We have a target, a bacterial thioredoxin-like fold domain-containing protein: MDTVSYPHKEVIEFINSSLIPLRARSDAQPLATDFNLKWTPTLIILDTEGKEHHRTVGFLSPEELIPSLLLGIAKVHFDLNAFKEALSYMEKILSDFPKSSMAPEAIYLKGVCQYKDTKNPKGLKEAYEQLQAKYPENEWTKRAYPYRLL

And we have a 63-residue minibinder to start from: NSSDAEKFALLMQAFKSGEEVDVIRRAVYKAIRRKKEEEKKEGKPEKPFILMIYSEEEVKRAQ

The two are predicted to dock like this:
Amino acid sequence: MDTVSYPHKEVIEFINSSLIPLRARSDAQPLATDFNLKWTPTLIILDTEGKEHHRTVGFLSPEELIPSLLLGIAKVHFDLNAFKEALSYMEKILSDFPKSSMAPEAIYLKGVCQYKDTKNPKGLKEAYEQLQAKYPENEWTKRAYPYRLL
Amino acid sequence: NSSDAEKFALLMQAFKSGEEVDVIRRAVYKAIRRKKEEEKKEGKPEKPFILMIYSEEEVKRAQ
Repeated sequence: MDTVSYPHKEVIEFINSSLIPLRARSDAQPLATDFNLKWTPTLIILDTEGKEHHRTVGFLSPEELIPSLLLGIAKVHFDLNAFKEALSYMEKILSDFPKSSMAPEAIYLKGVCQYKDTKNPKGLKEAYEQLQAKYPENEWTKRAYPYRLL
Repeated sequence: NSSDAEKFALLMQAFKSGEEVDVIRRAVYKAIRRKKEEEKKEGKPEKPFILMIYSEEEVKRAQ
């Protein structure tokens, strides 16, 4: 596969293949709205019923933006109890963007998805072990701490 | 910084022909329903949506 890095082109191709884009101007007045819009740019991931599952505020580099959007898609599936699908996206984040700041959360949620899909707690313990080894001070490692005894 | 604004302006230009919605929730829901029917007629798999919030002034200024 082509690995040419044109960051804006890669993001455009990802959005076109994985999402359906909608555009909206920010309000002229900074008032609370249905989406609580306070900053631009803001990118909001919605499910097919229009419910928000994830947002990214401010512009991220392509190597951070794509894994952020993948995490948003994964959270759509996770929130809808589609744990096999959510797991697939977590694995894609970890495989394709292992250095992204989304990787600790992806490790955590992968473990949760494995548990919810199979009822086997081994995935939760492995998530803690991976998080403690690579990200010992990370918020997701702290959240995974109870899983160390499983 | 100006480089980040330029990158975002290019992103918005790439989706210039994309579905434009008002910032109210009802307009977003109507656009979602319309796009779902279009995708269904074309036999495409369902995909989640990305709502891209922008400032027209900032995008124009960065171009």

Let's look at the site. The binder lays a strand, residues 49 to 54, between the target's strands at I20 to R25 and T42 to L46. Its first helix lies by target I12, P41 and F59, its second by target F35 and T48, and the loop between them passes target R23. Every structure and outcome here comes from computation, with nothing measured. Swaps are always in the binder, and each variant is made from and compared with the best design so far, the incumbent.

We begin with L11K/I50P. L11, in the first helix, grazes target V11, I12 and I15. I50, in the strand, pairs its backbone with target I20 and L22 and sits among target L19, P21, L43, I45 and L69. The variant ranks far lower, with no reliable pose. Proline lacks the backbone NH that strand pairing needs, a likely cause, though the new lysine may contribute.

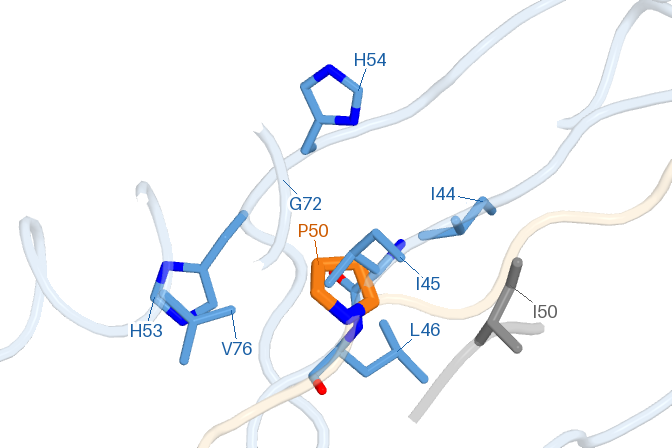
I50P overlaid on the incumbent's pose near target I44, I45 and L46, with old side chains gray, new ones orange and target residues blue. Each close-up shows one of several predicted models, with close polar atoms joined by dashes; the text counts only contacts that most of the models share.

Now K16R/E20F, both in the loop. K16 hydrogen-bonds through its backbone to target R23, and E20 forms a salt bridge with that arginine. The modelled interface deteriorates, and the binder's placement becomes uncertain. Phenylalanine cannot supply the negative charge, which may be the trouble, but the two swaps can't be separated.

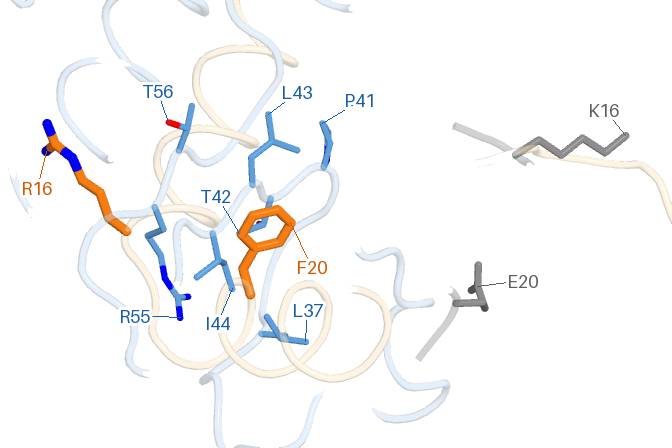
K16R/E20F overlaid on the incumbent's pose, with target L37, P41 to I44, R55 and T56.

E20N/E56N replaces the same glutamate, along with one in the third helix that only brushes target R25. This is predicted to bind much worse, and no dependable pose emerges. Both swaps remove an acid near a target arginine, so lost charge pairing is a reasonable guess.

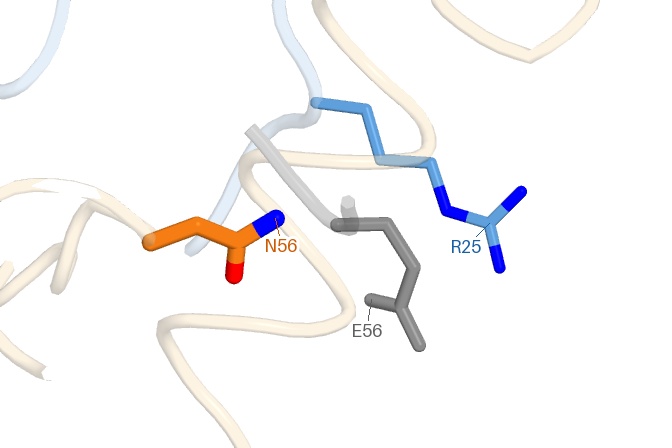
E56N overlaid on the incumbent's pose beside target R25.

Take E46T/F49V. E46 rests on target T48, while F49, at the start of the strand, covers target I20, L22 and T48. The variant ranks lower. The threonine still meets T48, and the valine keeps the strand pairing but trades T48 for target L46. Farther off, binder E19 loses its backbone bond to target R23. Valine may be too small here, although it isn't tested alone.

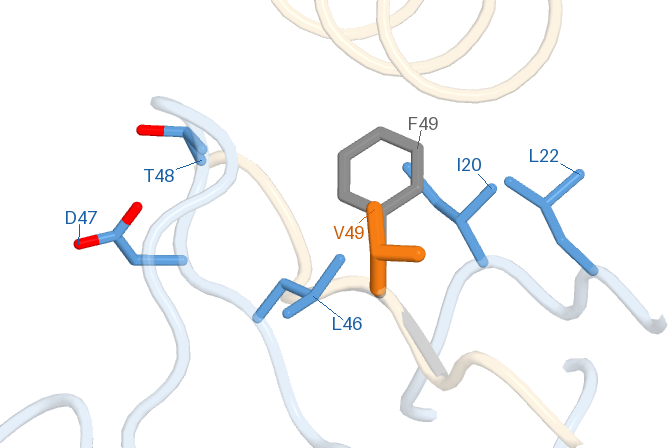
F49V with target I20, L22 and L46 to T48.

Next is K47F/M52L. K47, just before the strand, hydrogen-bonds to the backbone of target N16 and lies along target S18 to I20. M52 pairs with target L22 and A24 and touches target L43. The modelled interface improves greatly, and this becomes the incumbent. Phenylalanine covers the same stretch without the hydrogen bond, and leucine keeps methionine's contacts. In the first helix, L10 gains target V11 and I12, and L11 gains target P41. Better hydrophobic seating could explain the gain, but neither swap can claim it alone.

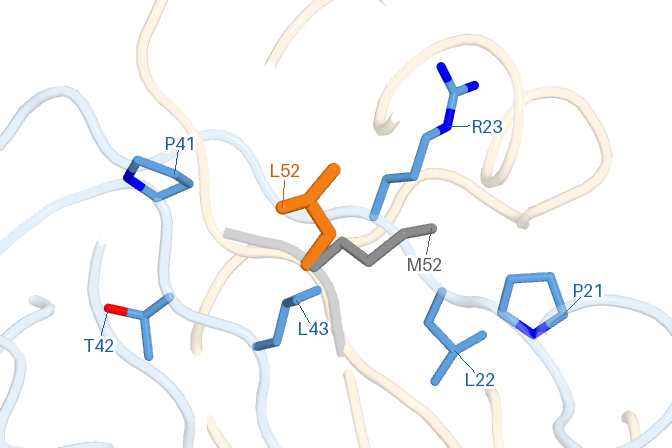
M52L with target P21 to R23 and P41 to L43.

I32V trims one carbon from a second-helix residue that leans on target T48. It is predicted to bind better, and we carry it forward. The valine touches both T48 and target G50, and binder L10 reaches target P62. Presumably the shorter branch lets the helix settle closer to this target loop.

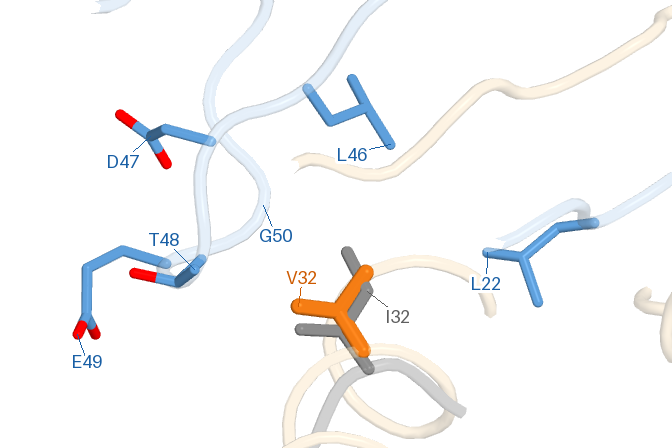
I32V with target L22 and L46 to G50.

In the same helix we try R25L, where the binder's arginine hydrogen-bonds through its backbone to target D34. The ranking drops sharply. Leucine finds no stable contact, the pose shifts, and the first helix loses its contacts with target L60 and P62. A long, positive side chain near that aspartate probably helps hold the binder in position.

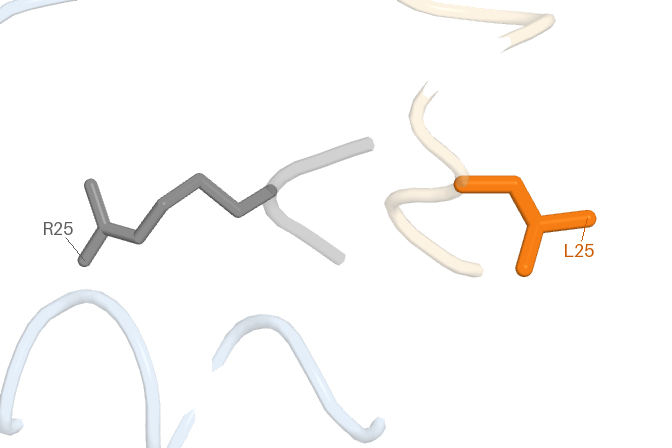
R25L, with the old binder overlaid on the new pose and no target residue close enough to draw.

Back in the loop, we have E19R/E20Q. E19 pairs backbone to backbone with target R23, and E20 makes the salt bridge. This variant is predicted to bind worse. The new arginine adds a backbone bond to target P21, and glutamine still hydrogen-bonds to R23, but the salt bridge is gone. Making the loop more positive beside a target arginine likely costs more than those bonds return.

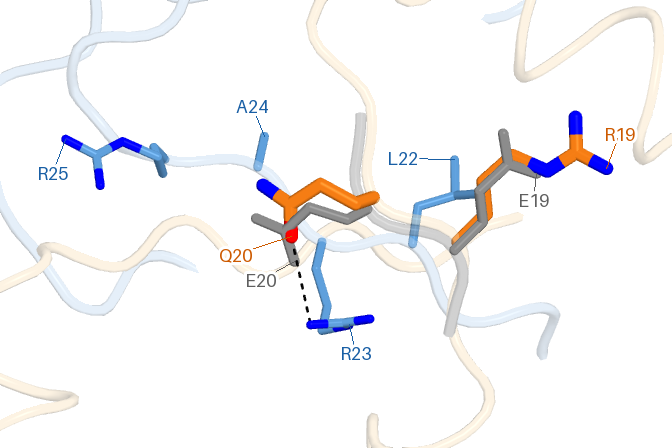
E19R/E20Q with target L22 to R25.

E20S/E46Y changes the glutamate paired with target R23 and the one resting on target T48. The modelled interface deteriorates badly. Tyrosine keeps the T48 contact and adds a hydrogen bond to its backbone, while serine hardly reaches R23. Every replacement of E20 has now ranked lower, which points to the salt bridge, although each came with a second swap.

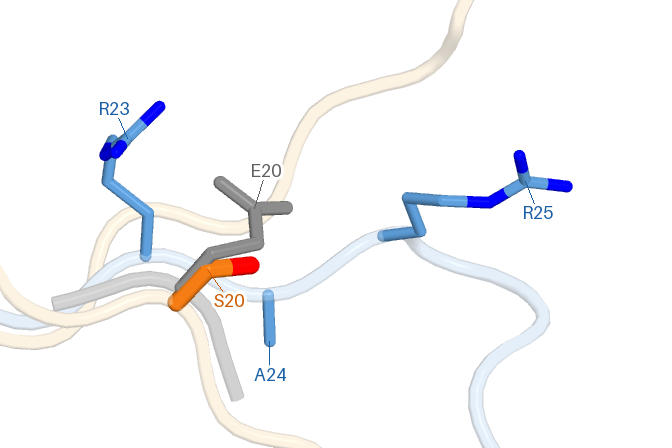
E20S with target R23 to R25.

K16H alters a loop lysine that, in the incumbent, only skims target R23. It ranks far lower. Histidine skims R23 too, and neighboring binder F15 loses target L22 while gaining a backbone bond to R23. These small changes don't explain so large a drop.

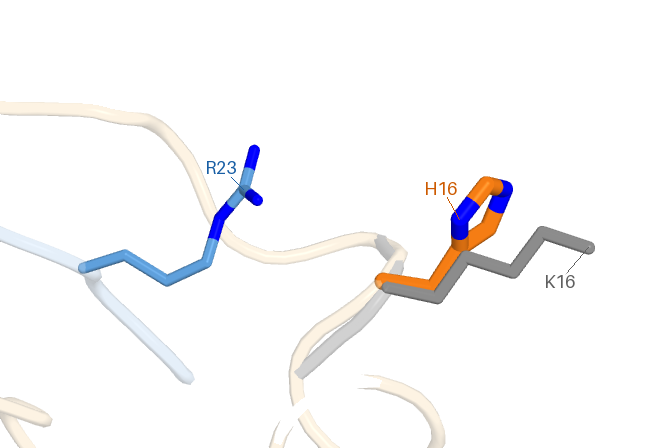
K16H beside target R23.

Consider V32I/E58S. V32 sits on target T48 and G50, and E58, in the third helix, hydrogen-bonds to target T40 and touches target P41. The pair is predicted to bind far worse, with no trustworthy pose. We already know isoleucine is less favored at 32, and serine may be too short to stand in for E58.

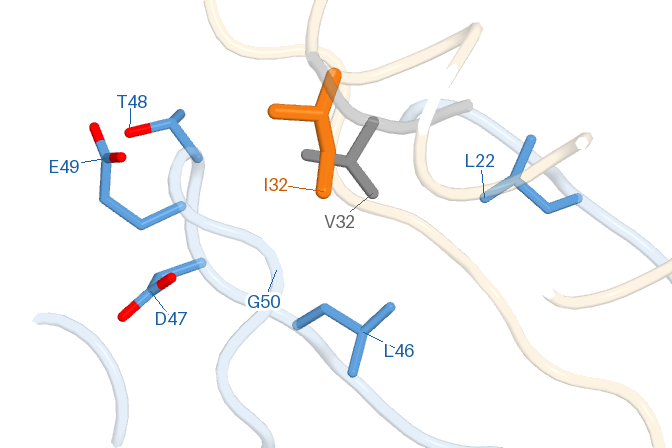
V32I overlaid on the incumbent's pose, with target L22 and L46 to G50.

V32Y/L51D changes that same valine, on target T48 and G50, plus a strand leucine that contacts target L22, R23 and F35 and pairs with target I44. The variant ranks much lower, and the binder has no well-defined placement. Tyrosine could crowd the target loop, and aspartate would put a charge against largely hydrophobic neighbors. Either might be enough.

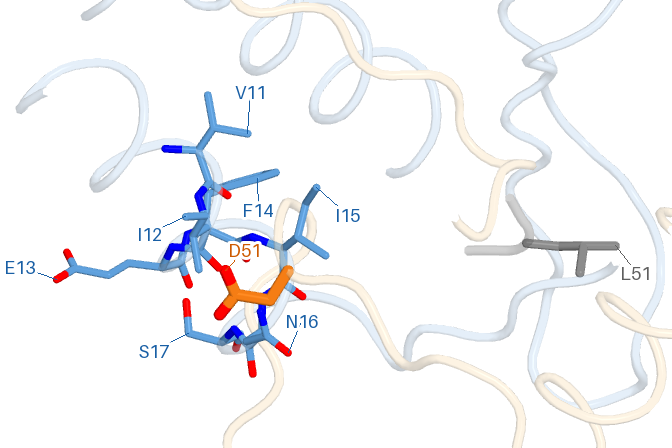
L51D overlaid on the incumbent's pose, with target V11 to S17.

Now V23L/F47R. V23, in the loop, touches target A24, and F47 lies along target S18 to I20. The modelled interface improves, giving us a new incumbent. Leucine extends to target Q29 and F35, with a backbone hydrogen bond to Q29. Arginine stays against S18 and I20 and hydrogen-bonds to the backbone of target N16, S17 and L19. Its multiple donors seem well suited to carbonyls at the end of a helix, but both swaps add contacts and either could be responsible.

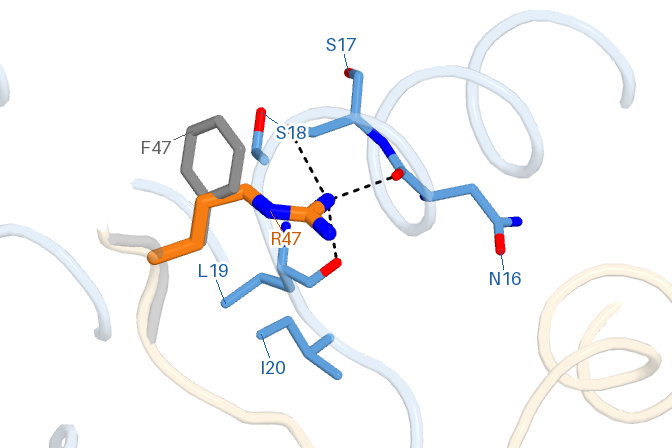
F47R with target N16 to I20.

V21A shortens a loop residue whose contact is a backbone pairing with target R23. It ranks lower. The pairing survives and binder L23 gains target S26, but binder V32 loses target T48. The effect looks indirect, so perhaps valine's branched side chain helps shape the loop.

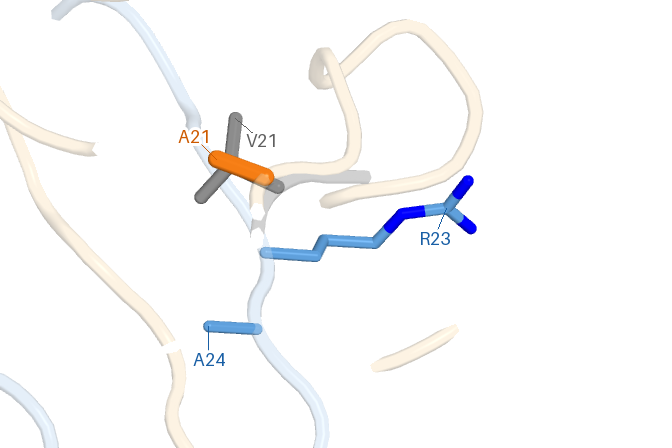
V21A with target R23 and A24.

Over in the first helix, K7F replaces a lysine lying on target F59 and L60. The ranking is essentially unchanged, so the incumbent stays. Phenylalanine adds target P41 and L65, but binder F8 loses F59, L10 loses target P62 and E58 loses P41. The gains and losses appear to cancel.

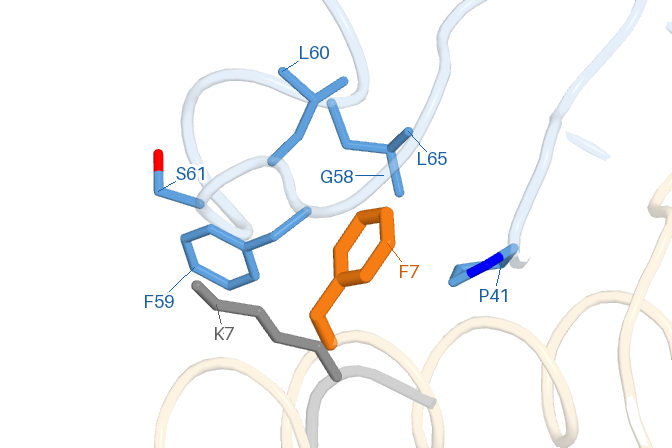
K7F with target P41, G58 to S61 and L65.

S2M/V21A combines a swap at S2, which just grazes target H8, with one at the valine paired to target R23. This is predicted to bind worse. Methionine settles on H8 and target P62, and alanine keeps the backbone pairing, but binder V32 again loses target T48. That resembles V21A alone, suggesting the methionine doesn't make up for it.

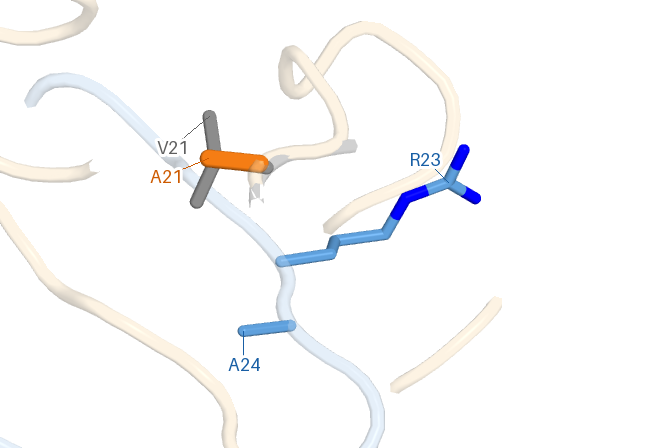
V21A, from the S2M/V21A variant, with target R23 and A24.

With Q13R/E58D, we change a first-helix glutamine touching target I12 and the glutamate on target T40 and P41. The modelled interface holds about level, and neither swap is kept. Arginine still meets I12, and aspartate gives up P41 but retains the hydrogen bond to T40. Preserving that bond may be why the shorter acid is tolerated.

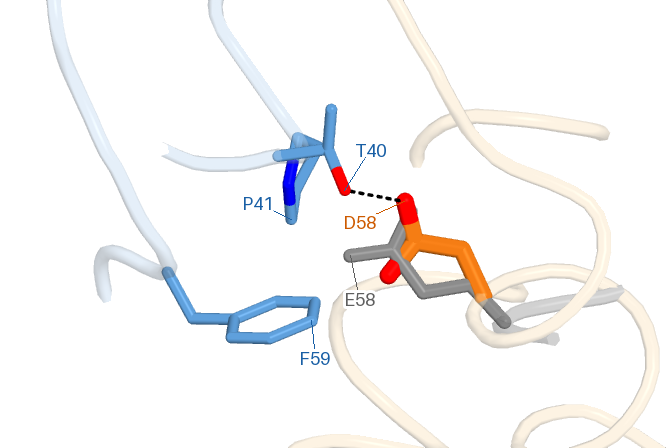
E58D with target T40, P41 and F59.

V32S/I50E involves the valine on target T48 and G50 and the strand isoleucine nestled among target L19, P21, L43, I45 and L69. It ranks far lower, without a credible pose. Glutamate, unlike proline, can pair as a strand, but it would bury a charge in a hydrophobic pocket. Serine also gives up valine's nonpolar surface, so the cause may be shared.

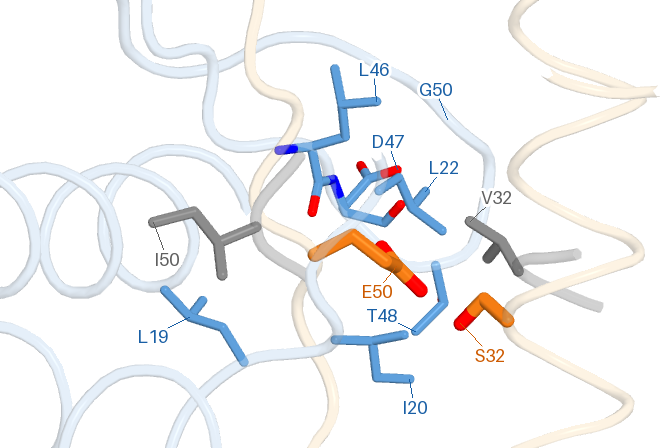
V32S/I50E overlaid on the incumbent's pose, with target L19, I20, L22, L46 to T48 and G50.

E39R reverses the charge of a second-helix residue resting on target I20. Predicted binding is about the same, and the incumbent stands. Arginine rests on I20 too, while binder R47 loses its bond to target L19 and gains contact with target S17. The contact at 39 probably depends on the side chain's carbon stem more than its charge.

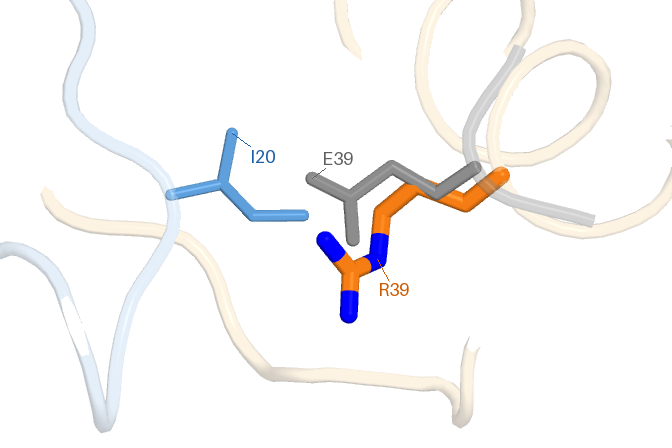
E39R beside target I20.

That leaves the V23L/F47R variant as the best overall. It differs from the start by V23L/I32V/K47R/M52L, ranks far higher, and has a confidently modelled interface: NSSDAEKFALLMQAFKSGEEVDLIRRAVYKAVRRKKEEEKKEGKPERPFILLIYSEEEVKRAQ

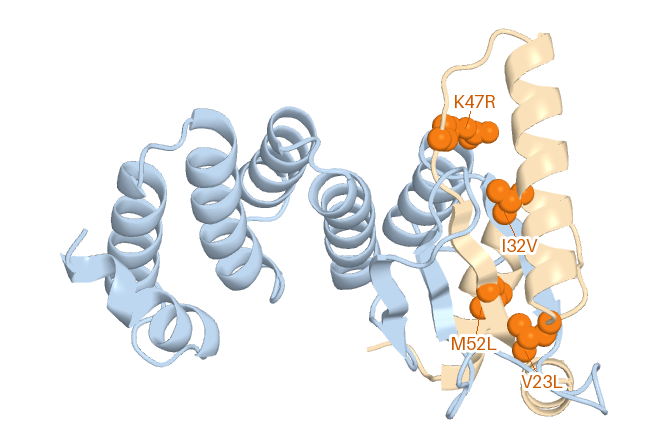
The final complex, target in pale blue and binder in pale orange, with side chains that differ from the start as orange spheres.

So what does this target want? The predictions favor a binder strand paired on both edges and carrying large hydrophobic side chains: F49 over target I20 and L22, I50 in the pocket by target L43 and I45, L51 by target F35, and L52 on L43. Variants with proline or an acid at 50, or an acid at 51, lose a reliable pose, though each carries a second swap.

Around that strand, the predictions favor an acid at binder 20 for target R23, arginine at binder 25 near target D34, and a compact valine at 32 against target T48 and G50. Leucine at 23, reaching target F35, and arginine at 47, bonding to the target backbone around N16, rank well together. An acid at 58 keeps the hydrogen bond to target T40.

They also favor leaving binder K16 and V21 alone, even though those side chains do little directly at the interface. Binder positions 7, 13 and 39 tolerate the swaps tried, with no predicted gain. What to avoid, on this evidence, is a charge in the strand's hydrophobic core, a bulkier or polar residue at 32, and giving up the charges at 20 and 25.